# Substitutions in a minibinder against a PadR family regulator

The target is a DNA-binding transcriptional regulator of the PadR family, from Alphaproteobacteria.

Target sequence: MFAQGDLRFVVLKLISDKPSHGYEIIKAIEDRLAGAYSPSPGVVYPTLTLLEELGQIRVQEADGPRKLFAITPEGEAALDQNRGLVDTIFGRIAEINERHGGGPAPQIVRAMENLKMALRIRLSRGPLNADQVAAIASTLDDAAKAVEDS

Starting binder sequence: GLTEEEVERMRELLRPAFREEQREFLSEYLSEDSPEFDDRVDMYVDYFIDEMRELADEDEEEFEEMLALMERMLQ

Here is the predicted structure of the unmutated complex.
């Protein structure tokens, strides 16, 4: 997904935005790419160590076993000196996010709300017998399959 | 929470996976033959496990997410 040097700047930028634990950096990358890419801990944790050795991040608080990393002035300078590359990397991230994920279209949201309301109304009329439960479940299973095939 | 037996089992599983990824990731910076190579593998594994232990005690949802990351790495 990214070159090794690109990941360093992604991690550095994310820590600049918010002091973070290693786990949180992995989740932040996954979220920004809408699940299209999730970096391995075996890549992220060494990247954090590299940034710390370069003086670009530091442990802000050692409350308990987890380290909380924050950016240093040296790290901020590194982002500024490489702004063009950083902007290019995050531009590519935004393109991947939009192509792969993004939020559901308003029409889909409305359809899901209508479905929830229909079920709520049906249940207010009284309990479902086994045949009715099976019919509703089958309808929902068919819709899920149709969505997966679209 | 994680027991000491679970932690040791996790370390045994994670160490080879972290070592393989470190070899691929750090080949330009740190020779596999250097005395620091395996020390760093152990450090990264311990760091990951420390986060797992804390989350196992404090946040079951995030713990489950870290478990999923571990399982994906071990594939």
């Amino acid at each position: 997904m990214f070159a090794q040097g690109d990941l360093r700047f992604v991690v550095l930028k994310l820590i600049s935005d918010k002091p973070s634990h290693g786990y949180e950096i992995i989740k932040a990358i996954e979220d920004r790419l809408a699940g299209a890419y999730s970096p391995s801990p075996g890549v992220v944790y060494p990247t954090l160590t590299l940034l710390e050795e370069l003086g670009q991040i530091r442990v802000q608080e050692a409350d308990g076993p987890r380290k909380l990393f924050a950016i240093t002035p040296e790290g901020e300078a590194a982002l500024d000196q490489n702004r063009g590359l950083v902007d290019t990397i995050f531009g590519r991230i935004a393109e991947i996010n939009e192509r792969h994920g993004g939020g559901p279209a308003p029409q889909i949201v409305r359809a899901m709300e209508n479905l929830k309301m229909a079920l709520r109304i049906r249940l207010s009329r009284g309990p479902l017998n086994a045949d009715q439960v099976a019919a509703i479940a089958s309808t929902l299973d068919d819709a899920a399959k149709a969505v997966e095939d679209s | 929470g994680l027991t000491e037996e679970e932690v040791e089992r996790m370390r045994e599983l994670l160490r080879p996976a972290f070592r393989e990824e470190q070899r691929e990731f750090l080949s330009e910076y740190l020779s596999e033959d250097s005395p620091e190579f395996d020390d760093r593998v152990d450090m990264y594994v311990d760091y990951f496990i420390d986060e797992m232990r804390e989350l196992a005690d404090e946040d079951e949802e995030e713990f489950e997410e870290m478990l999923a990351l571990m399982e994906r790495m071990l594939q």

All structures and binding outcomes here are computed predictions, not measurements.

## The middle helix and the interface rim

The first mutant carries Glu51Ile. In the starting binder, our initial reference, Glu51 hydrogen-bonds to target Tyr45 and to the backbone of Gly22 and Tyr23. The substitution is predicted to be affinity-reducing. Isoleucine rests against target Tyr45, Pro65 and Arg66, but its hydrocarbon side chain cannot accept hydrogen bonds. The binder shifts, probably for want of this polar anchor.

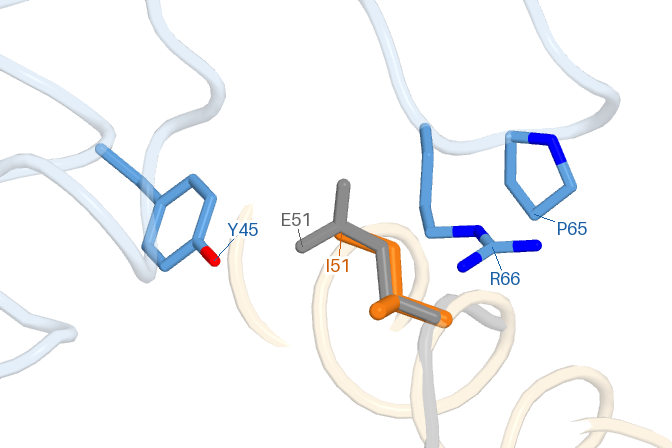
Glu51Ile near target Tyr45, Pro65 and Arg66, with the old binder overlaid on the new pose (old side chain gray, new orange, target residues blue). These views use one predicted model apiece and draw its polar contacts as dashes; some don't hold up in repeat predictions, and the text doesn't count them.

Next, Glu28Gln removes a charge from a binder position with no stable target contact. The predicted outcome for binding is essentially no change. Gln28 only grazes target Gln4, which suggests a peripheral site, and the reference stays.

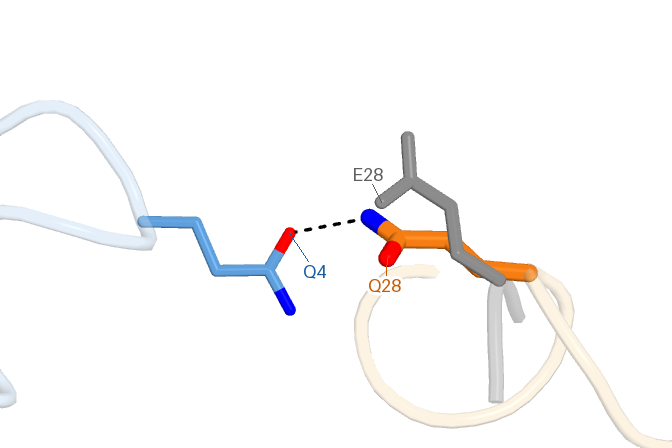
Glu28Gln beside target Gln4.

## Around target Tyr23

Glu62Asp shortens a side chain in the binder's third helix that lies against target Tyr23. Predicted binding rises relative to the reference. Asp62 keeps that contact and adds a hydrogen bond to Tyr23 and a salt bridge to target Lys27, so the shorter chain seems to place its carboxylate better. This mutant becomes the reference.

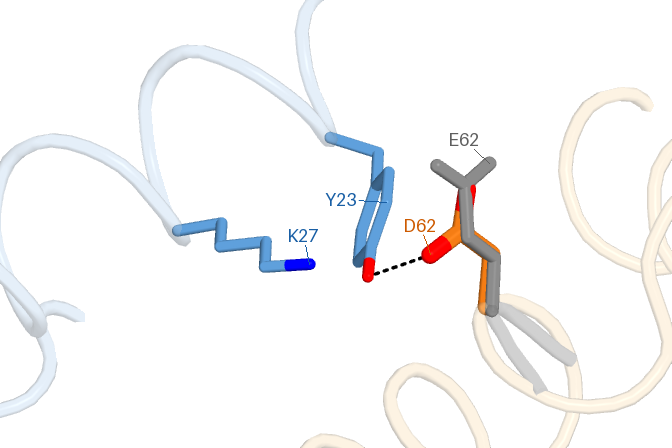
Glu62Asp with target Tyr23 and Lys27, the old binder overlaid on the new pose.

Binder Leu55, in the middle helix, also touches target Tyr23. If Leu55Tyr is introduced, the target is expected to find the binder a much looser partner. The ring reaches target Tyr23 and Arg66, but the binder shifts, and its Phe18 and Tyr44 lose contact with target Tyr45. Tyrosine may be too bulky here.

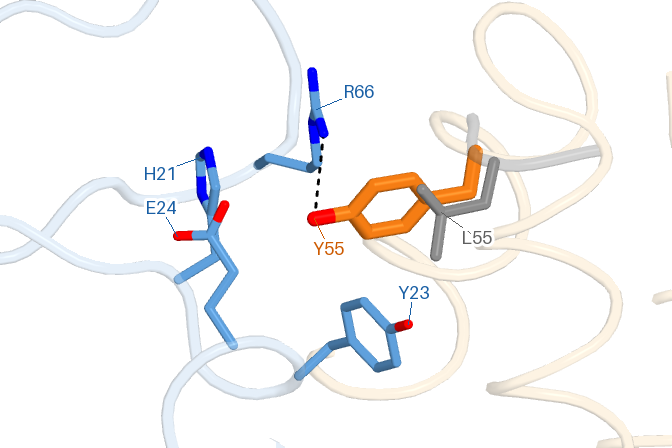
Leu55Tyr among target His21, Tyr23, Glu24 and Arg66.

Glu51Asp shortens the binder glutamate that now contacts target Gly22, Tyr23, Tyr45 and Arg66. It is modelled as strongly affinity-reducing. Aspartate retains hydrogen bonds to Tyr45 and the Tyr23 backbone but loses the packing against Gly22, Tyr23 and Arg66. Reach apparently matters as well as charge.

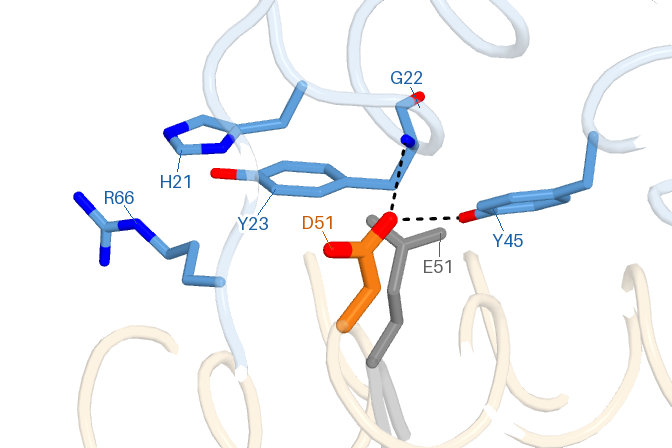
Glu51Asp with target His21, Gly22, Tyr23, Tyr45 and Arg66.

## The aromatic patch and its surroundings

Three binder substitutions come together: Tyr44Thr, Phe48Trp and Glu64Ser. Tyr44 lies against target Tyr45 and Pro46, Phe48 against Pro41 and Tyr45, and Glu64 has no lasting contact. The computed outcome for binding is a large decline. Thr44 touches only Tyr45, Trp48 keeps both partners, and Ser64 stays unengaged. Resizing two neighbors on one helix face may spoil the fit, though no single cause is isolated.

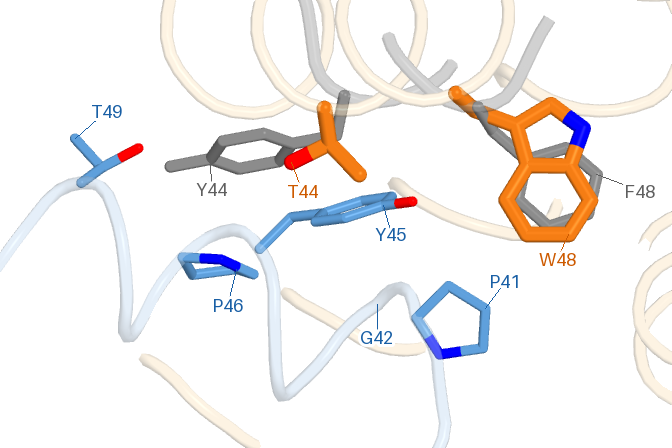
Tyr44Thr and Phe48Trp facing target Pro41, Tyr45 and Pro46.

The next mutant pairs Tyr29Thr with Asp62Val. Binder Tyr29 hydrogen-bonds to target Gln4, while Asp62 engages target Tyr23 and Lys27. Predicted binding falls below that of the reference. Thr29 leaves Gln4, and Val62 touches Tyr23 without the hydrogen bond or the salt bridge to Lys27. Lost polar contacts at either position could be responsible.

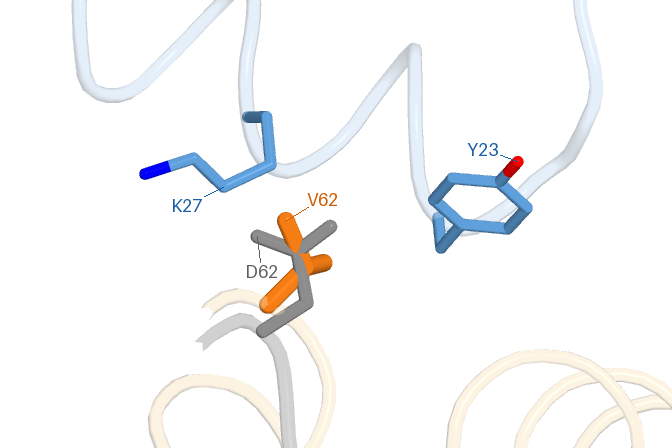
Asp62Val beside target Tyr23 and Lys27.

Binder Met52 and Met70 have no consistent contact with the target. With Met52Leu and Met70Leu, the binder is expected to be a much looser partner. Leu70 meets target Met117, and Leu52 gains nothing. These contacts do not explain the decline; branched leucines might disturb the packing between the binder's own helices.

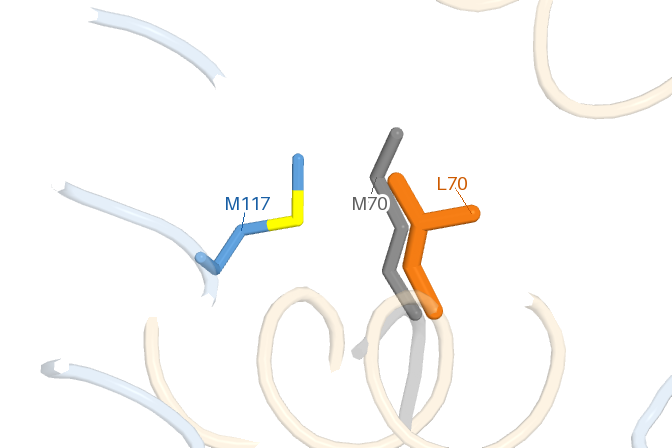
Met70Leu next to target Met117.

Phe48Val, Glu64Tyr and Leu67Ile alter the binder ring that covers target Pro41 and Tyr45, plus two positions without regular target partners. The set is predicted to be strongly affinity-reducing. Tyr64 and Ile67 reach target Asn114, and Ile67 also meets Met117, but Val48 loses Pro41. The new contacts may not compensate for the missing ring, although the three effects cannot be separated.

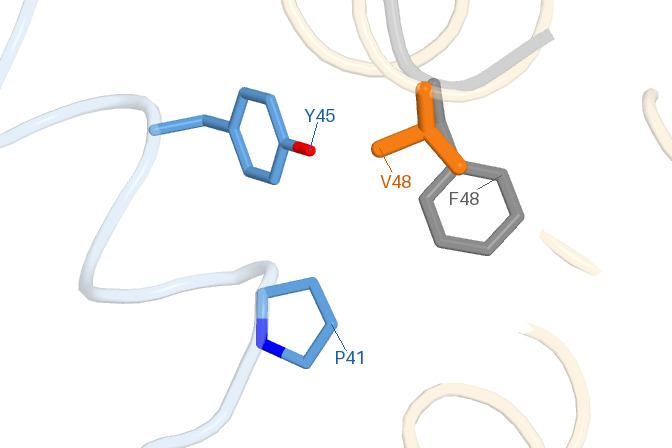
Phe48Val facing target Pro41 and Tyr45.

The binder next receives Arg40Phe, Tyr44Phe and Phe48Leu. Arg40 forms a salt bridge with target Glu53, and the two rings together cover target Pro41, Tyr45 and Pro46. The modelled outcome is a steep decline in binding. No reliable arrangement of the complex emerges, so new contacts are unknown. Phenylalanine cannot replace the salt bridge, but any of the three substitutions could contribute.

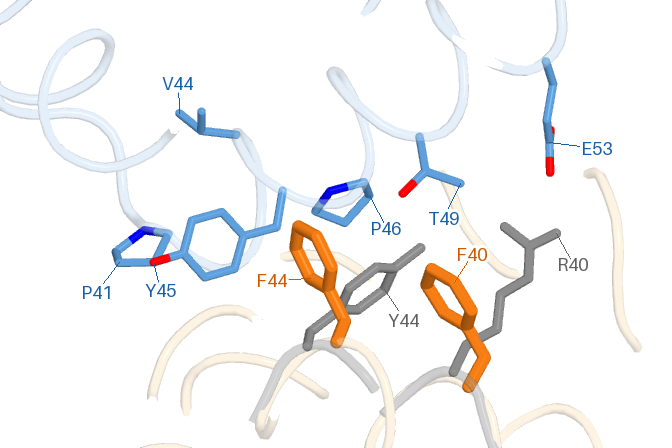
Tyr44Phe and Arg40Phe overlaid on the earlier pose, near target Tyr45, Pro46, Thr49 and Glu53.

## Near target Arg66 and Lys27

Glu58Leu replaces a middle-helix binder residue that only brushes target Arg66. Predicted binding drops far below the reference. The binder cannot be placed with confidence, and so faint a contact hardly explains this. A negative charge near Arg66 may matter more than direct contact suggests.

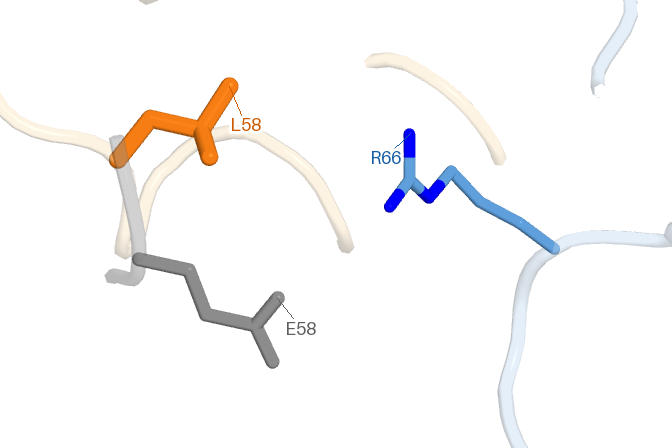
Glu58Leu overlaid on the earlier pose, beside target Arg66.

Glu28Gln is now combined with Glu65Tyr. Binder Glu28 has no stable partner, whereas Glu65, in the third helix, forms a salt bridge with target Lys27. The target is expected to find this mutant a tighter partner. Tyr65 lies against target Ile26, Lys27, Glu30 and Arg110, hydrogen-bonding to Glu30 and the Lys27 backbone. Binder Glu58 and Arg72 also gain salt bridges to target Arg66 and Glu113, respectively. Gln28 again only grazes target Gln4 and was neutral alone, so Tyr65 is the likelier cause. Both substitutions join Asp62 in the reference.

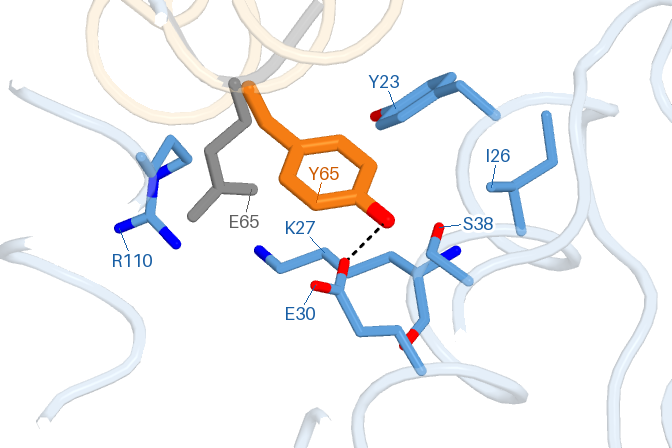
Glu65Tyr among target Ile26, Lys27, Glu30 and Arg110.

Glu58Asp and Tyr65Gln change the binder residue that pairs with target Arg66 and the ring lying against target Lys27 and Arg110. The pair is computed to be affinity-reducing. Asp58 loses its salt bridge. Gln65 still touches Lys27 and Arg110 and hydrogen-bonds to target Tyr23, but gives up Ile26 and Glu30. Either shorter reach or lost ring packing could account for the result.

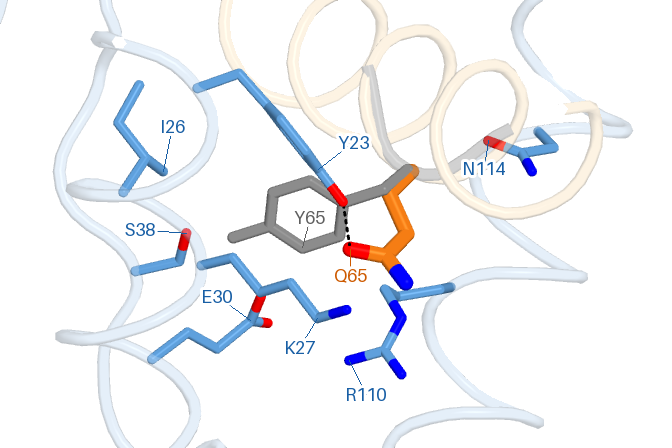
Tyr65Gln with target Tyr23, Ile26, Lys27, Glu30 and Arg110.

Tyr65Phe removes only the hydroxyl from the binder tyrosine, which hydrogen-bonds to target Glu30 and the Lys27 backbone. The predicted outcome is about the same binding. Phe65 loses both bonds yet stays against target Ile26, Lys27 and Arg110, suggesting that the ring supplies most of the benefit. The reference keeps Tyr65.

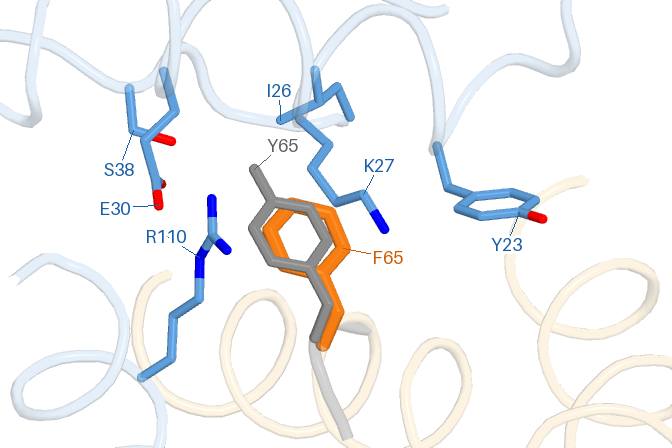
Tyr65Phe among target Ile26, Lys27, Glu30 and Arg110.

## Around target Gly22 and Gly42

Glu51Asp is tried in the current reference, where binder Glu51 hydrogen-bonds to target Tyr45 and the backbone of Gly22 and Tyr23. Predicted binding goes down. Asp51 keeps the Tyr45 bond but loses both backbone bonds. Exposed amides at the start of a helix suit a carboxylate, and glutamate probably reaches these more easily.

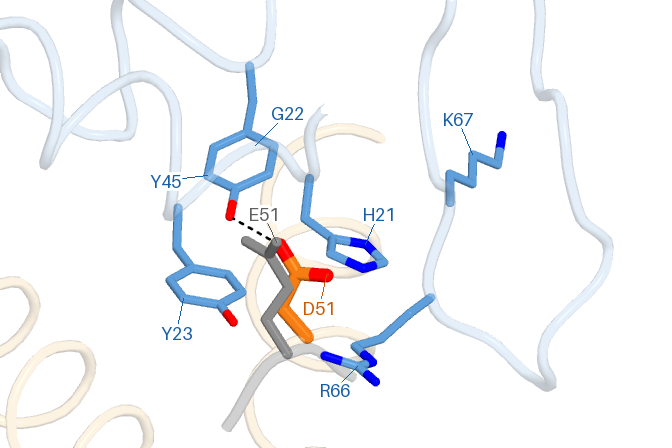
Glu51Asp near target Gly22, Tyr23, Tyr45 and Arg66.

Another mutant combines Glu21Asp and Gln22Ala, in the binder's first helix, with Leu55Asn. Glu21 hydrogen-bonds to target Ser40, Gln22 bonds to the target Gly42 backbone, and Leu55 touches target Tyr23. With all three, the binder is expected to be a tighter partner. Asp21 keeps its bond and now packs against Ser40, while Ala22 only skims target Gly42 and Pro46. Asn55 retains Tyr23 and adds a hydrogen bond to target Arg66. Compact side chains may let the helices settle better, but none can be credited alone. All three are kept.

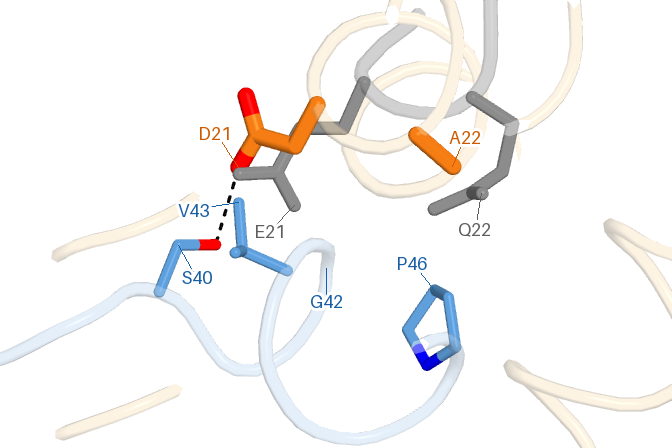
Glu21Asp and Gln22Ala with target Ser40, Gly42, Val43 and Pro46.

## The interface as a whole

This last mutant is the best design, with predicted binding far better than the start. It carries Glu21Asp, Gln22Ala, Glu28Gln, Leu55Asn, Glu62Asp and Glu65Tyr.

Final binder sequence: GLTEEEVERMRELLRPAFREDAREFLSQYLSEDSPEFDDRVDMYVDYFIDEMRENADEDEEDFEYMLALMERMLQ

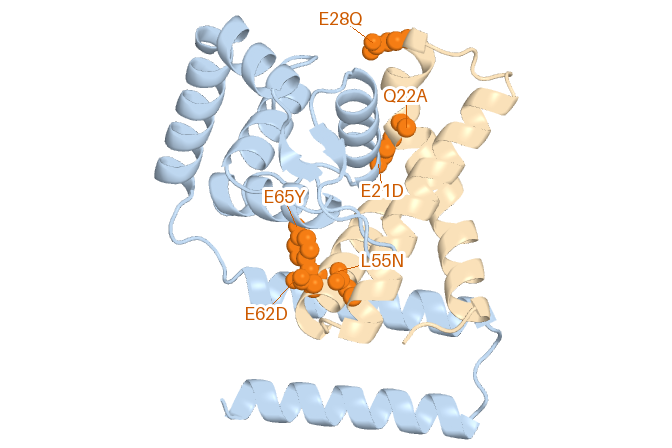
The final complex, with the target pale blue, the binder pale orange and side chains that differ from the start as orange spheres.

The predictions favor acidic side chains of particular lengths: glutamate at binder position 51, reaching target Tyr45 and the Gly22–Tyr23 backbone, and aspartate at 62, engaging target Tyr23 and Lys27. At binder position 65 they favor a ring, either tyrosine or phenylalanine, against target Lys27 and Arg110. Binder Glu58 is best retained near target Arg66.

With less certainty, because the substitutions came in groups, they favor keeping binder Tyr44 and Phe48 over target Pro41, Tyr45 and Pro46, keeping binder Arg40 opposite target Glu53, and placing compact residues at binder positions 21, 22 and 55. They disfavor a bulky ring at 55, a shortened acid at 51, and hydrophobic replacements for Glu51 or Glu58. They also advise against changing both Met52 and Met70 to leucine, even though neither starts out in steady contact with the target.